# Mutating a nanobody against a Sulfolobaceae winged helix protein

The target is a winged helix DNA-binding protein from Sulfolobaceae.

Target sequence: MRQREFLNPEQKILIALSDSQGMSVREIIERTKLGSKTVVDAVNYLVEIGLAKEEQQQEFPRKKIIRLTDKGKEISEYLKKIYDILNS

Starting nanobody: QVQLQESGGGLVQAGGSLRLSCAASERLSSFHRMGWFRQAPGREREFLAQITMVSGRTYYAESVKDRTTISRDNAKNTVYLEMNNLNADDTGIYFCAARLPFAPRGEGGFSYWGQGTQVTVSS

All structures and binding effects here come from computation, not experiment.

## CDR3 and CDR1 around target Ile15, Asp19 and Tyr83

The first step, Phe102Leu in the nanobody's CDR3 (numbered sequentially along the chain), ranks lower than the starting design. Phe102 rests against target Lys12, Ile15 and Tyr83, and its backbone hydrogen-bonds to Tyr83. The mutant cannot be placed reliably on the target, so the reason is an inference: leucine is hydrophobic too, but probably cannot cover the same surface as a flat ring. The starting design remains the parent, the best design so far on which each step builds.

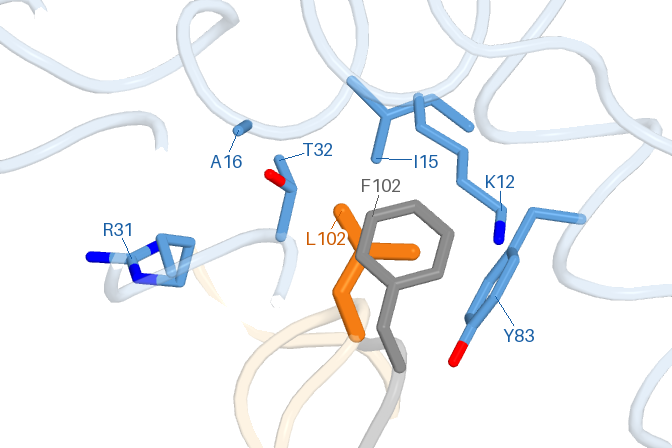
Phe102Leu, with the old side chain in gray, the new one in orange and target residues, including Lys12, Ile15 and Tyr83, in blue. Only one of the repeated predictions is pictured each time, with dashes for its possible hydrogen bonds; the text follows the consensus of the predictions, so the two can differ.

Ser29Leu, in CDR1, is predicted to be neutral. The serine hydrogen-bonds to target Asp19 and, through its backbone, to target Lys80, whereas leucine simply lies against Asp19. The new packing may offset the lost polar contacts, but with no net gain the parent keeps serine.

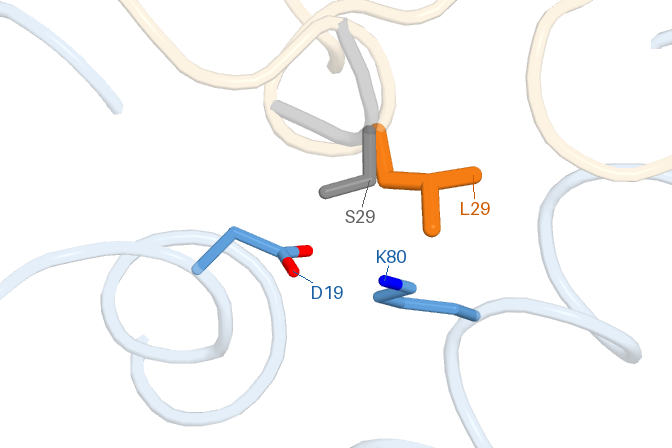
Ser29Leu beside target Asp19 and Lys80.

With Pro101Leu in CDR3, the modelled interface deteriorates. Pro101 sits on target Ile15 and Tyr83, sharing that patch with its neighbour Phe102. The leucine variant has no dependable binding geometry. Proline offers a compact nonpolar surface and restricts the backbone, and a larger, more flexible residue could compromise either role.

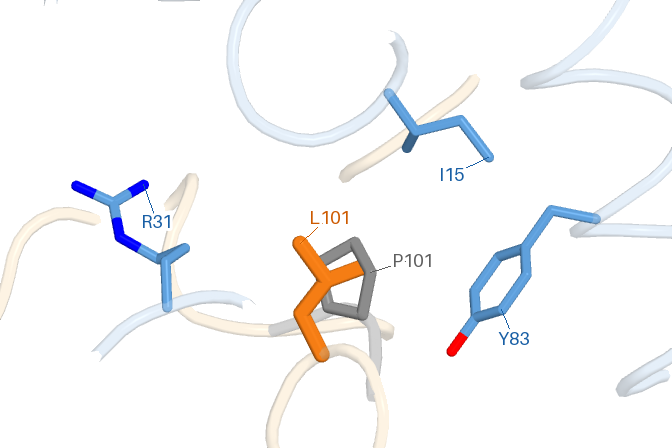
Pro101Leu with target Ile15, Arg31 and Tyr83.

Back in CDR1, Ser30Leu scores below the parent. Ser30 only grazes target Asp19, and the mutant complex is too uncertain to interpret. So light a contact explains little, although a bulky hydrophobe may be awkward beside a carboxylate.

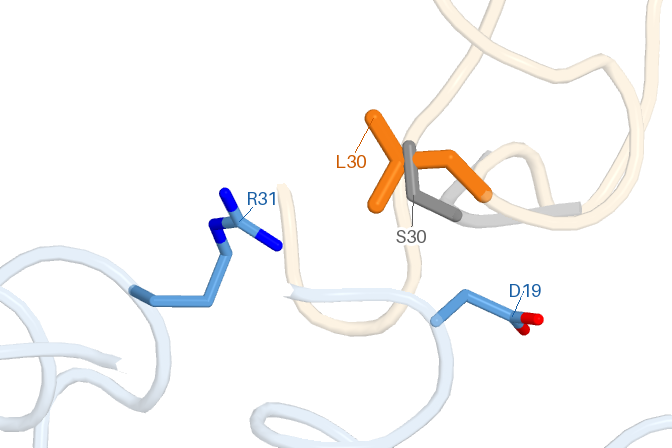
Ser30Leu near target Asp19 and Arg31.

Phe102Tyr is predicted to be deleterious. It preserves the ring that meets target Lys12, Ile15 and Tyr83 and adds only a hydroxyl, yet no convincing complex emerges. The site may lack room for that group, or a partner to repay the cost of stripping away its water.

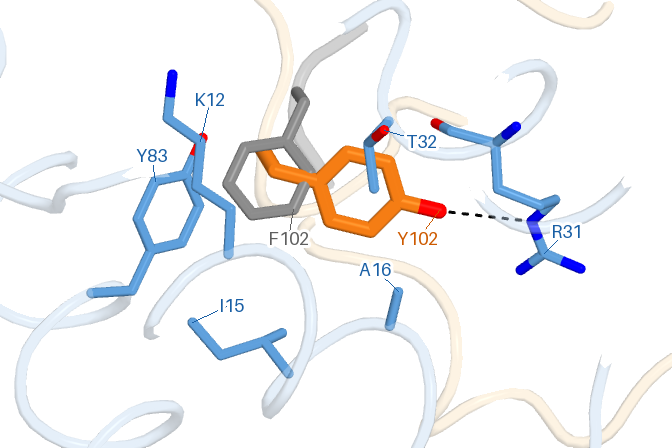
Phe102Tyr among target residues including Lys12, Ile15 and Tyr83.

The CDR1 mutation Arg27Trp ranks about level with the parent and is not kept. Arginine brushes target Asp19 and Gln21, while tryptophan brushes only Asp19. When such different side chains perform alike, the position probably contributes little to the interface.

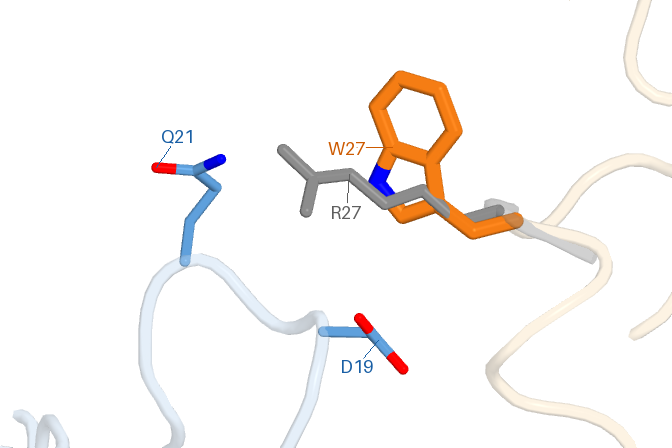
Arg27Trp alongside target Asp19 and Gln21.

Pro101Lys scores far below the parent. The proline's packing against target Ile15 and Tyr83 gives way to an uncertain placement of the nanobody. Like leucine, lysine removes the ring's constraint on the loop, and it also brings a charge to a nonpolar patch, which could explain the larger penalty.

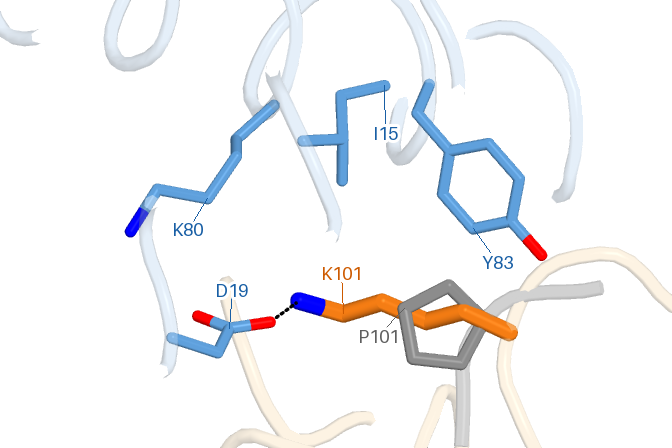
Pro101Lys with target Ile15, Asp19, Lys80 and Tyr83.

## CDR1 and the loops facing target Lys80 to Asn87

The modelled interface deteriorates sharply with Ser30Asn/His32Arg, both in CDR1. In the parent, Ser30 is at the fringe of target Asp19, and His32 lies against target Tyr83 and Asn87. The new residues' contacts cannot be assigned with confidence. Exchanging a compact ring for a long cation is a plausible cause, but this step does not separate the two mutations.

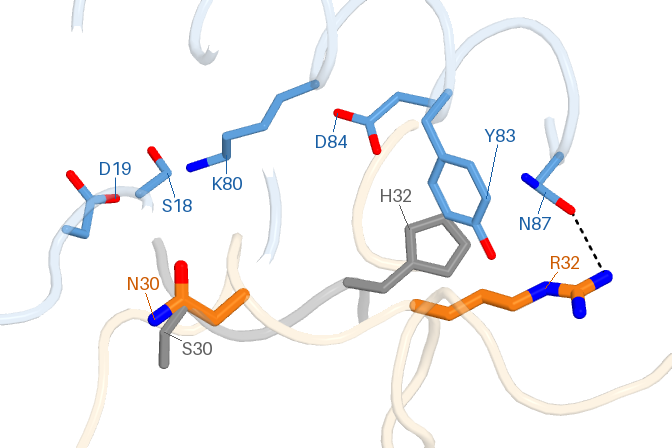
Ser30Asn/His32Arg with target residues including Asp19, Tyr83, Asp84 and Asn87.

Leu28Ile, also in CDR1, ranks higher and becomes the new parent. Neither residue makes a persistent contact with the target, so contacts do not explain the gain. Isoleucine branches closer to the backbone and might favor a useful loop shape.

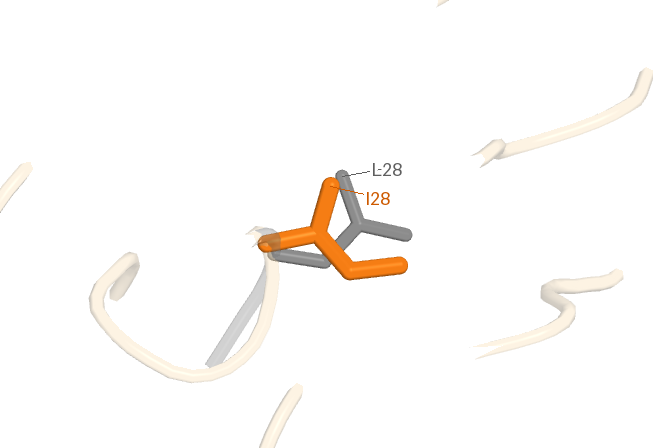
Leu28Ile, with no target residue close enough to draw.

Val54Ala/Pro104Ser, spanning CDR2 and CDR3, is inferior to this parent by the score. Val54 nestles against target Lys80, Lys81 and Asp84, and Pro104 leans on target Lys33. The double mutant yields no trustworthy arrangement. Lysines have long hydrocarbon stems that can support nonpolar packing, so shrinking the valine or replacing the proline could each be costly.

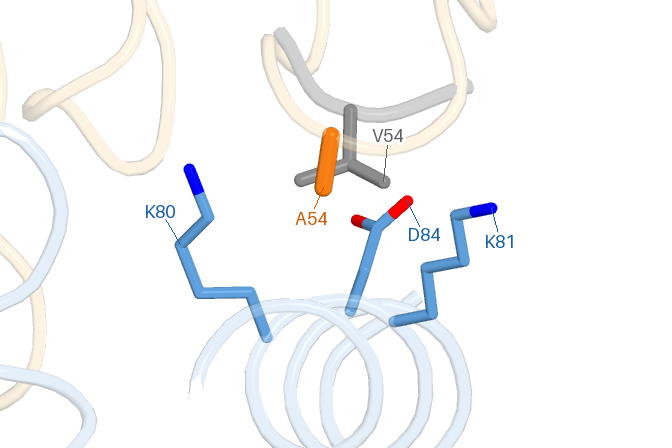
Val54Ala facing target Lys80, Lys81 and Asp84.

Ser29His ranks far lower than the parent. Here Ser29 still hydrogen-bonds to target Asp19, while the histidine variant's position on the target is unresolved. Leucine was tolerated without that bond, albeit in the earlier parent, so neither its loss nor added size is a sufficient explanation. The rigid, polar ring may fit poorly where leucine can adjust.

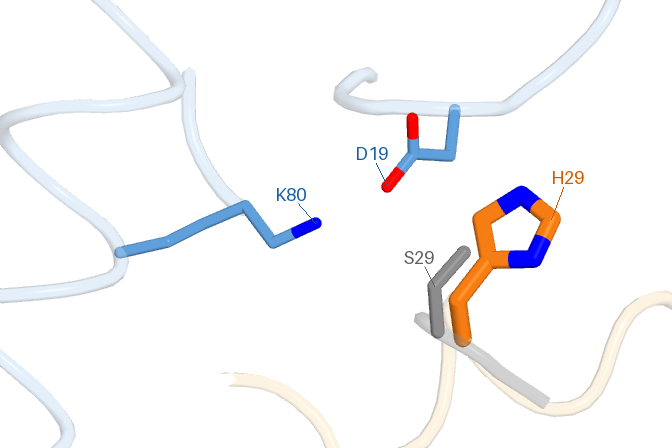
Ser29His next to target Asp19 and Lys80.

## CDR2 and its neighbouring loops around target Asp84 and Arg31

With Thr52Ser/Leu100Arg, the modelled interface improves, and both mutations are carried forward. In CDR2, Thr52 hardly reaches target Asp84, whereas Ser52 hydrogen-bonds to it. The nanobody's His32 and Ser55 also gain hydrogen bonds to Asp84, surrounding the carboxylate with donors. In CDR3, Arg100 lies against target Arg31 as leucine did, though this now puts positive charges close together.

There are losses too: the salt bridge from nanobody Glu26 to target Arg31 disappears, as does the packing of Ser30 on target Asp19 and of His32 on target Asn87. The network around Asp84 plausibly outweighs these costs, but neither mutation is tested alone, so the credit belongs to the pair.

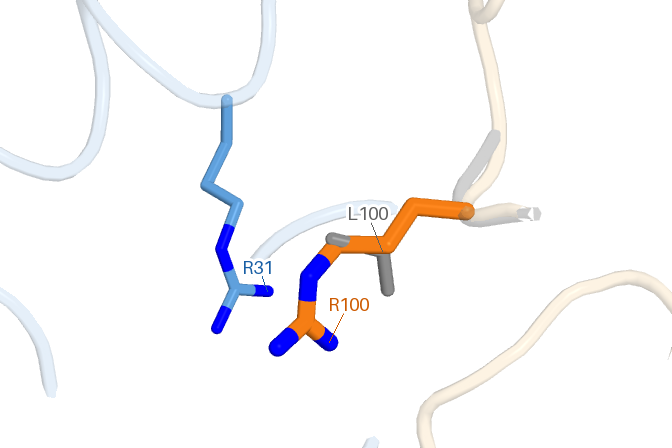
Leu100Arg beside target Arg31.

His32Arg/Tyr59Asn is predicted to be strongly deleterious. His32 in CDR1 now combines packing on target Tyr83 with a hydrogen bond to Asp84, while Tyr59 in CDR2 only skims target Ser88. No reliable complex is obtained for the mutant. Both pairs containing His32Arg fall far behind their parents, which casts suspicion on the arginine without isolating it. A nearby aspartate evidently does not guarantee that adding a positive charge will help.

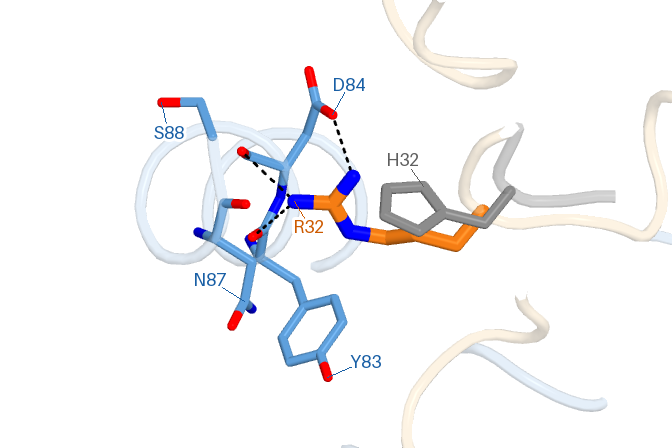
His32Arg with target Tyr83, Asp84, Asn87 and Ser88.

Met53Leu, in CDR2, scores above the parent and is adopted. Neither side chain touches the target consistently, leaving the gain without a direct explanation. Position 53 lies between the nanobody's contact residues Ser52 and Val54, so a less flexible side chain might help to position them.

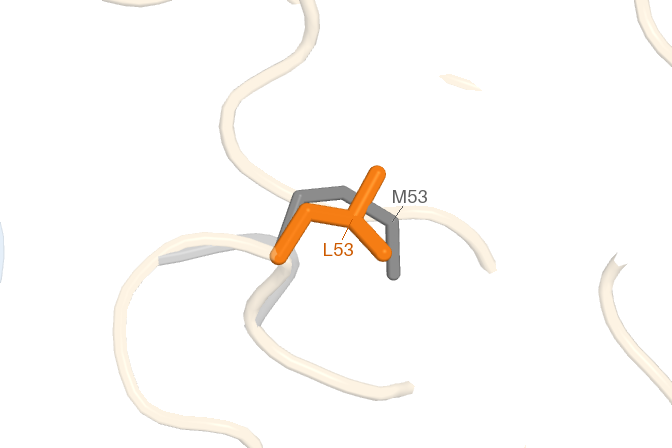
Met53Leu, with no target residue within drawing range.

## Along CDR3

Gly108Ser leaves the ranking essentially unchanged, and the parent keeps glycine. Neither residue has a lasting contact with the target. The loop appears to accommodate a small side chain here without gaining anything from it.

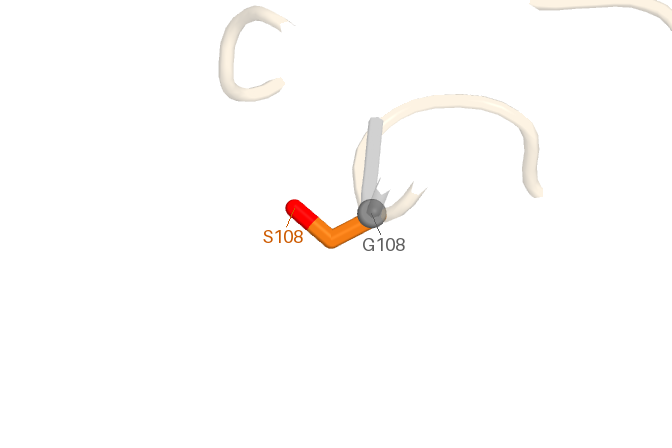
Gly108Ser, with no target residue near enough to show.

By the score, Phe102Ile is far inferior to the parent. Phe102 still covers target Lys12, Ile15 and Tyr83 and keeps its backbone hydrogen bond to Tyr83, whereas the isoleucine variant finds no well-defined fit. Isoleucine lacks the flat ring, and its branching near the backbone may also disturb the loop. Together with leucine and tyrosine, it suggests that this patch selects for both shape and a nonpolar ring edge.

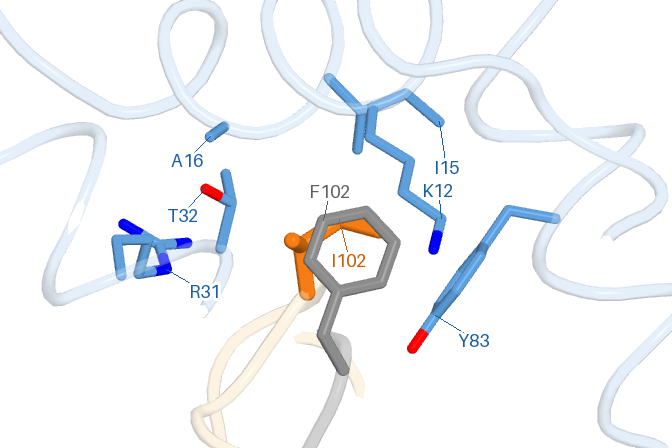
Phe102Ile amid target residues including Lys12, Ile15 and Tyr83.

## The whole interface

The best design overall carries Leu28Ile/Thr52Ser/Met53Leu/Leu100Arg. It ranks far higher than the starting nanobody, and its interface is predicted with moderate confidence.

Final nanobody: QVQLQESGGGLVQAGGSLRLSCAASERISSFHRMGWFRQAPGREREFLAQISLVSGRTYYAESVKDRTTISRDNAKNTVYLEMNNLNADDTGIYFCAARRPFAPRGEGGFSYWGQGTQVTVSS

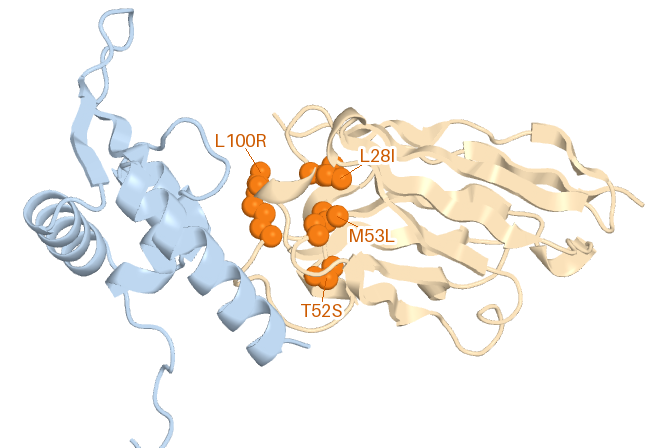
The final complex, with the target in pale blue, the nanobody in pale orange and the side chains that differ from the start as orange spheres.

The predictions favor a binder that covers target Ile15 and Tyr83 with Pro101 and Phe102, the phenyl ring also reaching target Lys12. At target Asp84 they favor compact hydrogen-bond donors, here His32, Ser52 and Ser55, with Val54 supplying nonpolar packing against target Lys80 and Lys81. The nanobody's Arg33 bonds to the backbone of target Asn87 but is never varied. Ser29 bonds to target Asp19, in a position that tolerates leucine but not histidine.

Arg100 is accepted against target Arg31 in the company of Ser52, which is no evidence that pairing like charges helps. Conservative hydrophobic swaps beside the contact residues, as with Ile28 and Leu53, are worth trying even though they make no steady contact themselves.

The predictions argue against replacing Pro101 or Phe102, especially with lysine at 101 or isoleucine at 102, and against leucine at binder position 30. With less certainty, because the evidence comes from paired mutations, they also discourage arginine at 32 and giving up the packing of Val54 and Pro104.